User: Which surface does this 77-residue minibinder cover on its target, an archaeal HTH-type transcriptional regulator?

Target: MDPLEQEMLDFYRTAGRLQGVDDSLCTILGVLFLEPREIPMDELARKTGYSLASICNKIRIFEPAGLVKRIRKPGTKKVYLIAEKDVLKILRRGLILKQESVIKLAKERIPIILEKYKDKKLTQEQREKLKIIENYYKGMLKFEEIIKEILKKFDEAR

Starting binder: GESSSSSSSNSEALKEIAKIIVEVIRKRFKDSGSDEDKRQVEQIADQIVKDVSDNPFFSDLKLMKLLDKLMALLAKS

The two are predicted to dock like this:
Amino acid sequence: MDPLEQEMLDFYRTAGRLQGVDDSLCTILGVLFLEPREIPMDELARKTGYSLASICNKIRIFEPAGLVKRIRKPGTKKVYLIAEKDVLKILRRGLILKQESVIKLAKERIPIILEKYKDKKLTQEQREKLKIIENYYKGMLKFEEIIKEILKKFDEAR
Amino acid sequence: GESSSSSSSNSEALKEIAKIIVEVIRKRFKDSGSDEDKRQVEQIADQIVKDVSDNPFFSDLKLMKLLDKLMALLAKS
Repeated sequence: MDPLEQEMLDFYRTAGRLQGVDDSLCTILGVLFLEPREIPMDELARKTGYSLASICNKIRIFEPAGLVKRIRKPGTKKVYLIAEKDVLKILRRGLILKQESVIKLAKERIPIILEKYKDKKLTQEQREKLKIIENYYKGMLKFEEIIKEILKKFDEAR
Repeated sequence: GESSSSSSSNSEALKEIAKIIVEVIRKRFKDSGSDEDKRQVEQIADQIVKDVSDNPFFSDLKLMKLLDKLMALLAKS
């Protein structure tokens, strides 16, 4: 690993620890972000000192979040990796993912739960729990409106 | 044009994104919420600007964590 990469790796690990991010996540993302082109997964393992299995496990976290892409090339069985470098695309993908995963699931499930217990005789503790769930759902709907407005303004800023 | 898509344009774009997010958050809370809620919103907004300015490399992850805090604040009302 060249001296520039080592200095940046030290920076990424330090920054990650100050923010409570796992060292392996910081190291792997940091090396990938600095790579100007796609890199074979086994070369990433050599550069970072992590096992191929550990790299694979971390990529399963990064890929759905839009942080890293897998590339397969004709004529080789190697898997290549490249980090997304466009910050706007990363943030936009993260906002859309939050909307399509957690918020969508809540919209499918929470109203059914609330309706199921609407007419039941509940203990005081059960009523308090139901109120917490209801407040959480209302907060998620307000949050969704904020996400939509941010995404709209991102599109207008282009 | 094409030169504005360099790595330095990511830093400028990130600052503009932070401004947009903070503007939306502040507008949402300007006429509503308790004094405590308004104070927490300002703390979140200040942290978004600081995180983007101090360290653009993990700023996307930090921003998502701060937006999760905003969601929790909205859920308590």

Advisor: A largely helical, hydrophobic one. The binder's helices 1 and 3 lie against target stretches K85 to K98 and Y136 to F154, while a binder loop reaches the target's N-terminal helices. All structures and binding outcomes here are computed, not measured. Each trial is compared with the reference, the best design so far.

User: Does binding survive R28H intact?

Advisor: Yes, and it is predicted to improve. In helix 1, arginine rests against target I146. Histidine keeps that contact and adds a hydrogen bond to target E149, so the shorter side chain may place its polar group better. This variant becomes the reference.

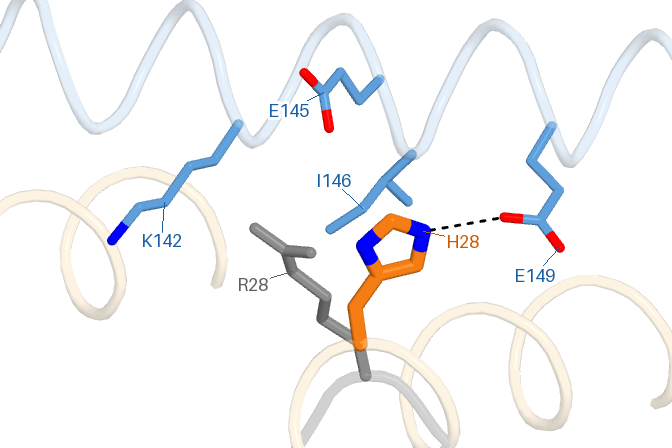
R28H, with the old side chain gray, the new one orange, and target K142, E145, I146 and E149 blue. In every panel, a dashed line is a polar contact in that particular model; a bond that most other predictions lack is treated as absent in the text.

User: Tell me whether the variant with S6F, S7F, V24I and K76R gains or loses affinity.

Advisor: It gains a great deal of predicted affinity. In helix 1, neither serine has a lasting contact, whereas the new F6 meets target F33, a plausible aromatic pairing. Binder I24 keeps valine's contacts with target E149 and I150 but drops I146 and K153. Binder F7 has no stable partner in this model, nor does either residue at 76, near the C-terminus. No single mutation can take the credit, and all four are carried forward.

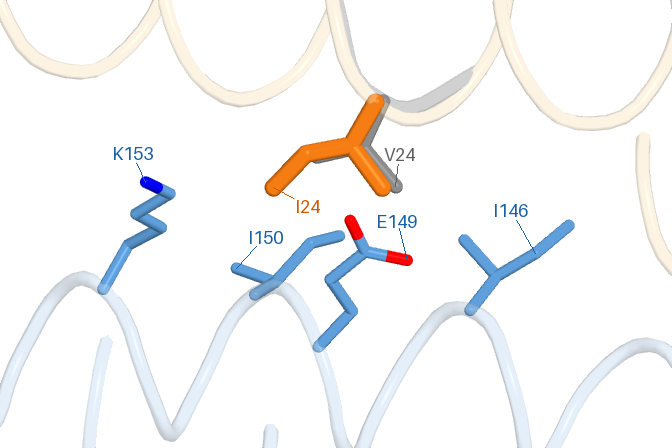
V24I with target I146, E149, I150 and K153.

User: Is the A75S variant a stronger binder?

Advisor: Yes, it is predicted to be stronger. Alanine in helix 3 sits against target Y136, while serine only grazes N135, Y136 and G139. A hydroxyl may suit this partly polar edge, though the local contacts don't explain the gain. Elsewhere, binder F6 reaches target K85, and binder N10 regains a hydrogen bond to that residue's backbone. A75S joins the reference.

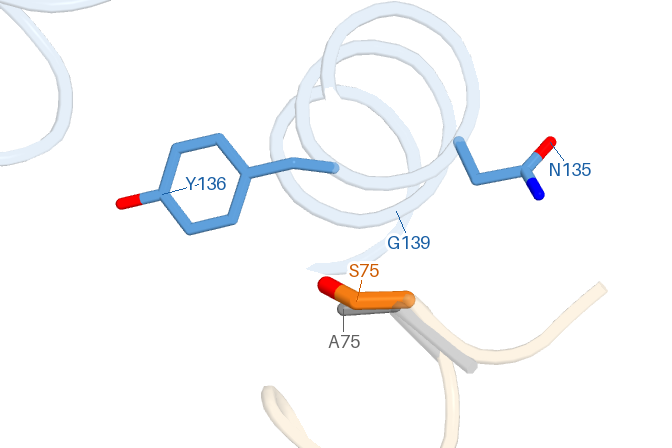
A75S with target N135, Y136 and G139.

User: Is the S8D variant worth pursuing for binding?

Advisor: Not for binding, which is predicted to be about the same. Neither serine nor aspartate at this helix 1 position holds on to the target, so the added charge probably has little to act on. The reference keeps S8.

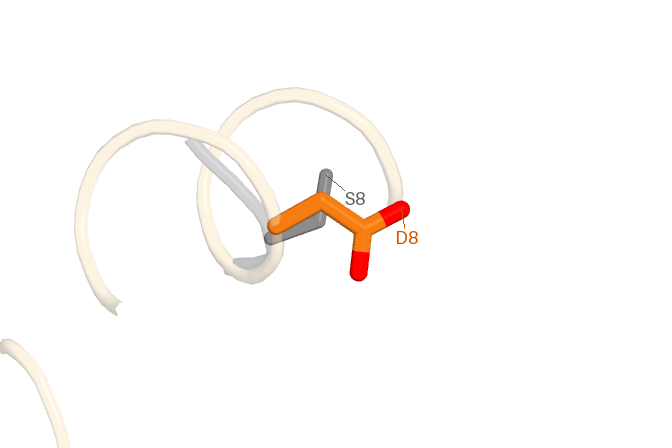
S8D, with no target residue near enough to draw.

User: Could you say whether the binder attaches better after F58L?

Advisor: No, it is predicted to attach far less well. From the binder's loop, phenylalanine nestles among target Y12, A15, G16 and V21. Leucine maintains none of those contacts, suggesting that this patch needs the ring's reach and flat face as well as hydrophobicity. F58 stays.

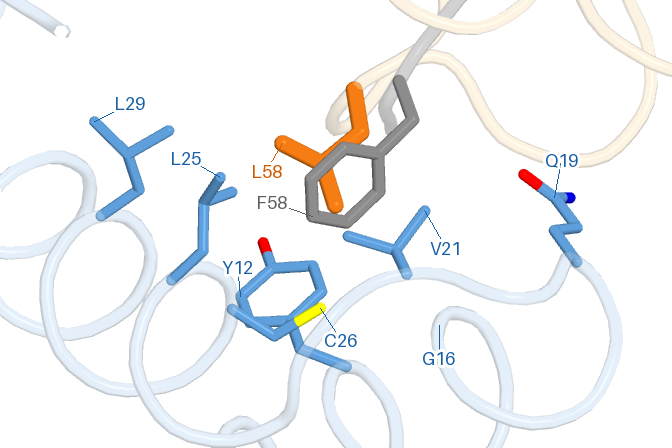
F58L with nearby target residues, including Y12, G16, V21 and C26.

User: Does binding survive F57P intact?

Advisor: No, predicted binding weakens. This loop phenylalanine lies against target F11 and Y12, and proline keeps only F11. Losing the aromatic surface probably costs packing, and proline may also constrain the loop. The mutation is dropped.

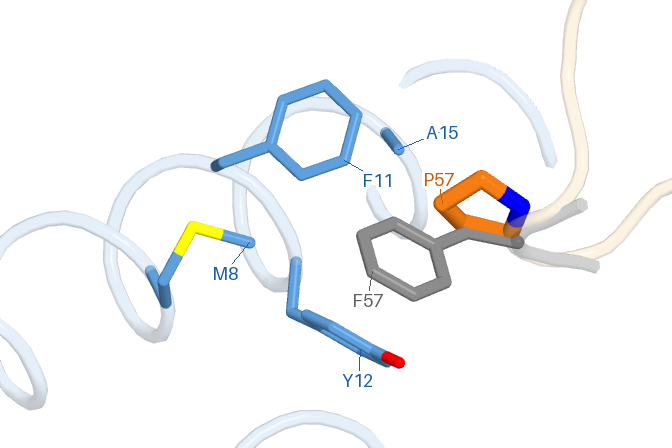
F57P with target M8, F11, Y12 and A15.

User: Tell me whether the D60P variant gains or loses affinity.

Advisor: It loses affinity in the prediction. Early in helix 3, aspartate contacts target I90, whereas proline meets V87 instead. Hydrogen bonds from binder N10 to target K85 and from binder K65 to target Q19 also disappear, hinting at a shift in how the binder sits. D60 remains.

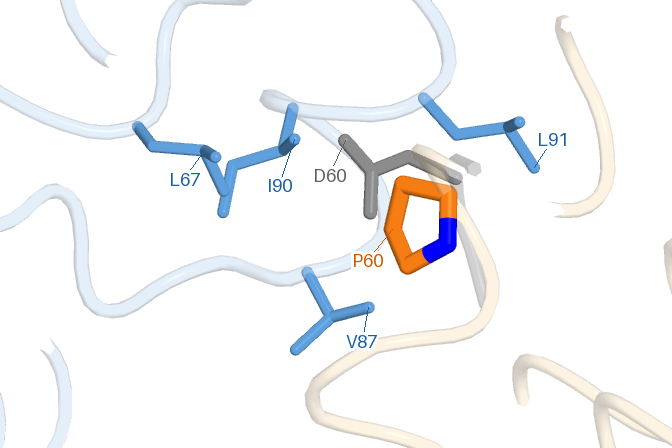
D60P with target L67, V87, I90 and L91.

User: Is the K62L variant a stronger binder?

Advisor: No, it is modelled as a weaker one. Lysine in helix 3 lies along target Q19, which leucine hardly reaches. A long, flexible chain with a charged tip seems a better neighbour for that glutamine. The reference keeps K62.

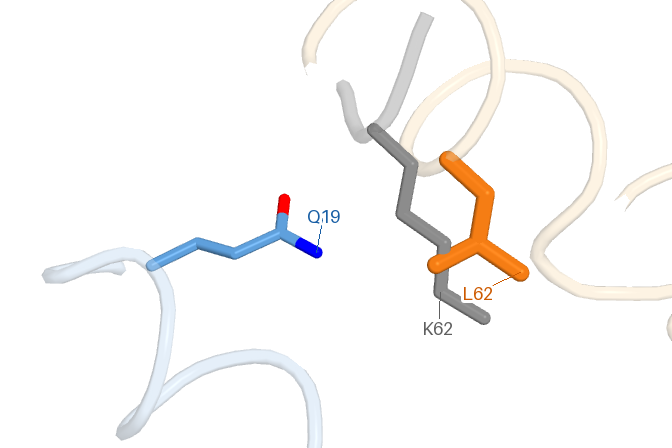
K62L beside target Q19.

User: Is the F7I variant worth pursuing for binding?

Advisor: Not for binding; the prediction is essentially unchanged. In the current reference, F7 in helix 1 touches target M8, while isoleucine finds no lasting partner. That contact appears dispensable, but with nothing gained, F7 stays.

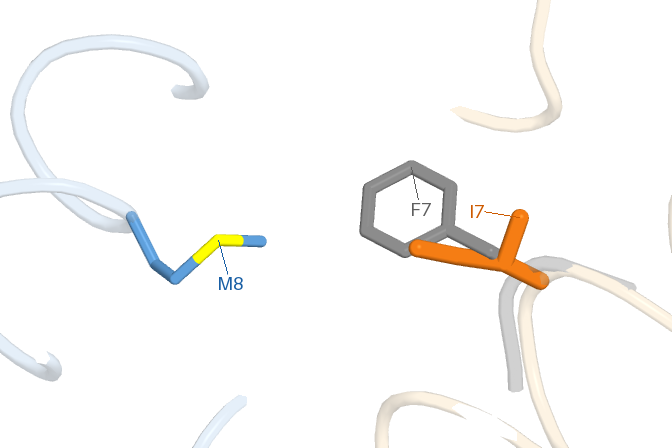
F7I beside target M8.

User: Could you say whether the binder attaches better after E2K?

Advisor: No, it is expected to attach about as before. Neither residue at the start of helix 1 engages the target consistently, which probably explains why reversing the charge matters so little. The reference is unchanged.

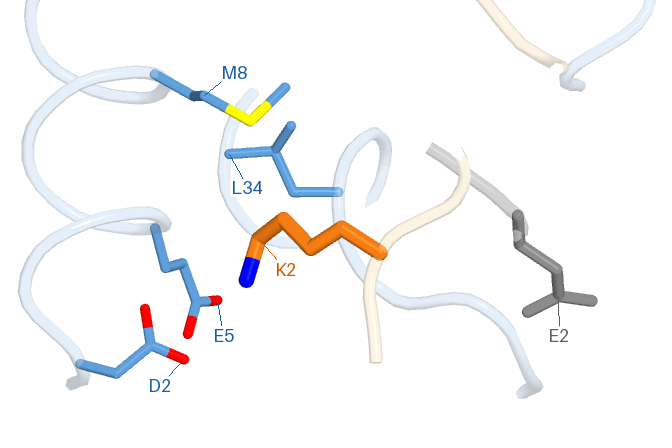
E2K, with the old binder laid onto the new pose, near target D2, E5, M8 and L34.

User: Does binding survive K65Y intact?

Advisor: No, computed binding weakens sharply. Lysine in helix 3 hydrogen-bonds to both the backbone and the side chain of target Q19. Tyrosine leans on target L18 and Q19 without those bonds, and binder N10 loses its bonds to the target backbone too. The added packing seems a poor exchange, and K65 is retained.

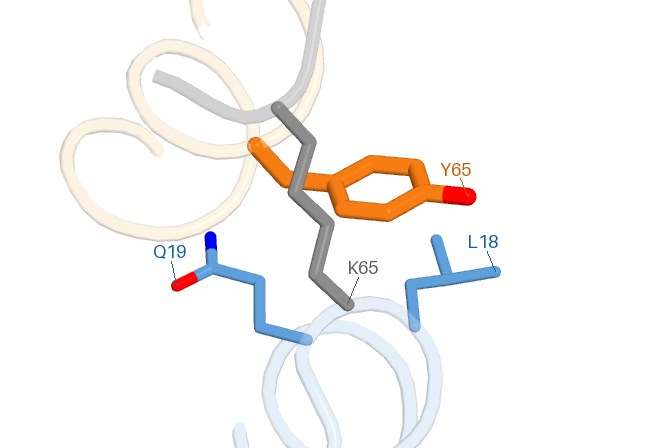
K65Y with target L18 and Q19.

User: Tell me whether the variant with F6M, I17E, D60N and M71T gains or loses affinity.

Advisor: It loses much predicted affinity. In helix 1, M6 only brushes target F33 and K85, where phenylalanine sits snugly, while E17 keeps isoleucine's contacts with target L88 and F154 and adds a salt bridge to R92. In helix 3, N60 still meets target I90 and gains a hydrogen bond to the backbone of target A65. Binder T71 scarcely reaches the patch that methionine covers, target Y136, G139, M140 and F143. Lost packing may outweigh the new polar bonds, but the four effects can't be separated. None is kept.

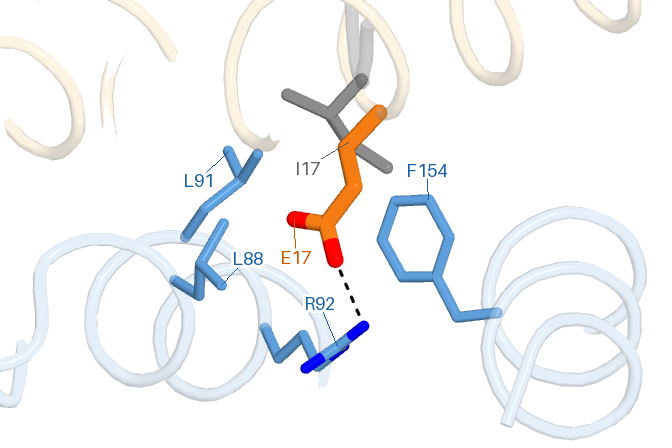
I17E with target L88, L91, R92 and F154.

User: Is the L67Y variant a stronger binder?

Advisor: No, it is predicted to be far weaker. Leucine in helix 3 presses against target F143. Tyrosine contacts both F143 and target K98, but the binder's loop loses contacts with target F11 and Y12. The larger side chain may disturb the fit across the interface. L67 stays.

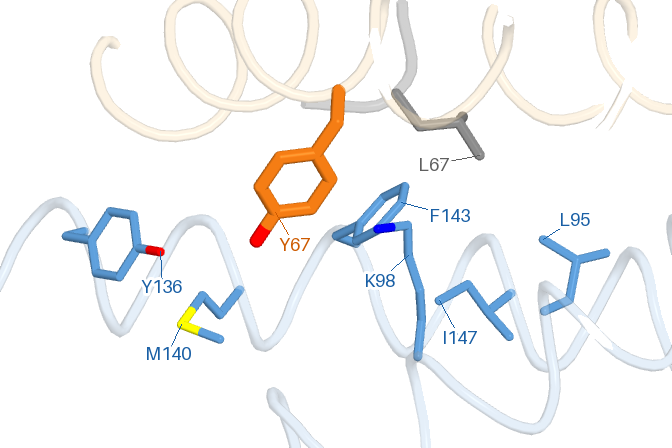
L67Y among target residues including L95, K98, M140 and F143.

User: Is the variant with N10Q, I24R, I25M and K62V worth pursuing for binding?

Advisor: No, it is predicted to bind far worse. In the reference's helix 1, N10 bonds to the backbone of target K85 and V87, I24 rests on target E149 and I150, and I25 skims target I146. In helix 3, K62 meets target Q19. The variant can't be placed reliably on the target, so its contacts are unknown and no one mutation can be blamed. All four are discarded.

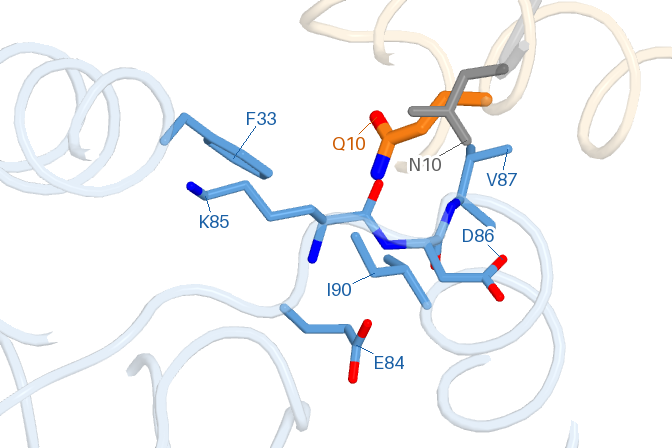
N10Q, with the variant laid onto the earlier design's pose, near target residues including K85, D86 and V87.

User: Could you say whether the binder attaches better after F57Y?

Advisor: No, modelled attachment is much poorer. Of phenylalanine's partners, tyrosine keeps target Y12 but loses F11, and its loop neighbour F58 parts from target V21. With proline also faring worse, the site appears to prefer an aromatic ring without a polar hydroxyl. F57 remains.

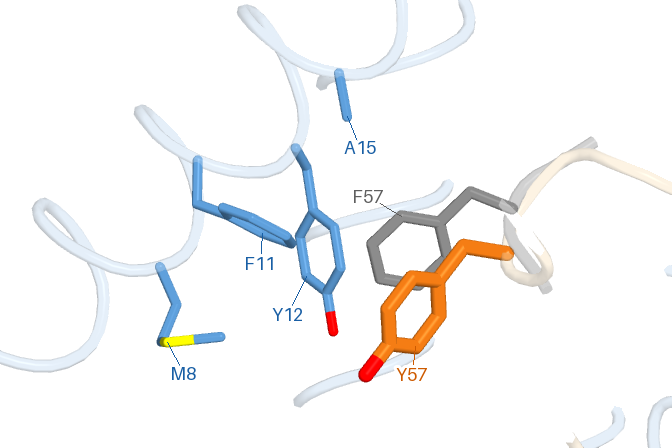
F57Y with target M8, F11, Y12 and A15.

User: Does binding survive L67M intact?

Advisor: No, it is predicted to weaken greatly. Methionine touches target F143 just as leucine does, so the local contact doesn't explain the drop. As with tyrosine at this helix 3 position, binder N10 loses its bond to target V87 and binder F57 leaves target F11. Leucine's compact, branched shape may help seat the whole binder, and the reference keeps it.

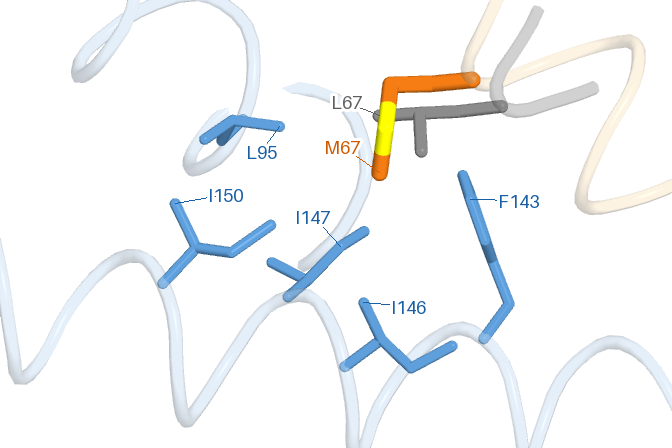
L67M with target L95, F143, I146, I147 and I150.

User: Tell me whether the I24W variant gains or loses affinity.

Advisor: It loses heavily in predicted affinity. Isoleucine in helix 1 fits against target E149 and I150, while the tryptophan variant yields no trustworthy bound arrangement. Since valine and isoleucine both fit here, excess bulk is a plausible cause. I24 stays.

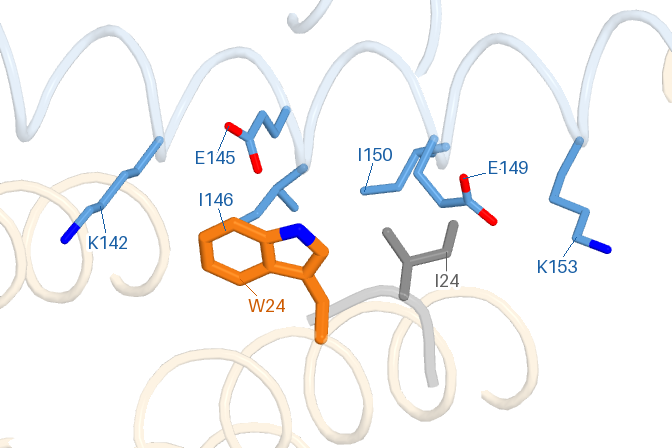
I24W with target residues including I146, E149, I150 and K153.

User: Is the variant with F7M, N10Q, K27Y and M64K a stronger binder?

Advisor: No, it is computed to be far weaker. In the reference's helix 1, F7 touches target M8, N10 bonds to the target backbone, and K27 forms a salt bridge with target E149. In helix 3, M64 covers target G94, L95 and K98. The variant's position on the target is too uncertain to read contacts from. Tyrosine can't keep the salt bridge, and K64 might repel target K98, but neither effect is isolated. The reference stands.

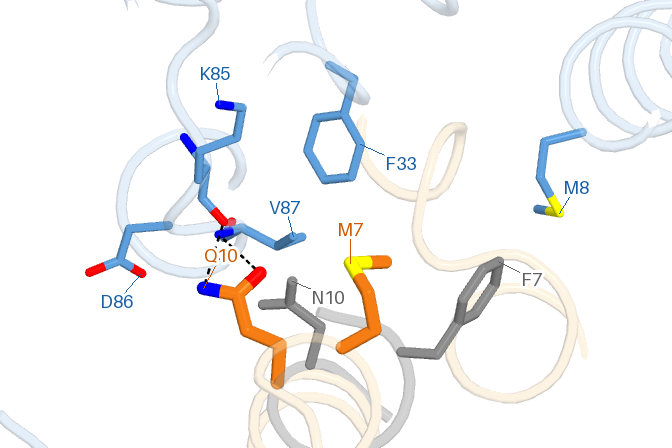
N10Q and F7M with target M8, F33, K85, D86 and V87.

User: Which design is best overall?

Advisor: The one carrying S6F, S7F, V24I, R28H, A75S and K76R. It is predicted to bind far better than the start, and its interface is modelled with confidence.

Final binder: GESSSFFSSNSEALKEIAKIIVEIIRKHFKDSGSDEDKRQVEQIADQIVKDVSDNPFFSDLKLMKLLDKLMALLSRS

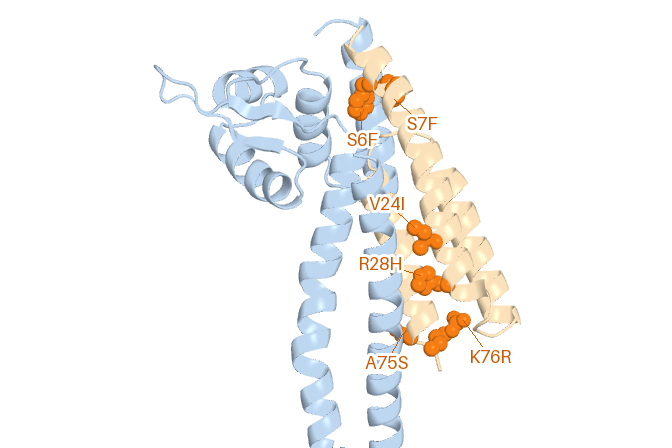
The final complex, with the target pale blue, the binder pale orange, and side chains that differ from the start as orange spheres.

User: What does this target want from a binder?

Advisor: The predictions favor closely fitted hydrophobic side chains bordered by polar bonds. In the binder's loop, that means phenylalanine at 57 and 58, against the patch around target Y12. In helix 3, it means leucine at 67 on target F143, flanked in the model by M64, M71 and L74. Along helix 1, aliphatic residues at 14, 17, 21 and 24 cover target V87, L88, I150 and F154, while binder F6 meets target F33, though its separate contribution is untested.

Among polar residues, they favor binder H28 near target E149, lysines at 62 and 65 beside target Q19, aspartate at 60 and serine at 75. The best model also bonds binder N10 to the target backbone, and pairs binder K27 and D68 with target E149 and K98, respectively.

The substitutions tried singly at binder positions 2, 7 and 8 make little predicted difference. The predictions argue against proline at 57 or 60, tryptophan at 24, and trading the lysines beside target Q19 for more hydrophobic residues. They also warn that mild-looking swaps in the packed interface, such as F57Y, F58L and L67M, can be very costly.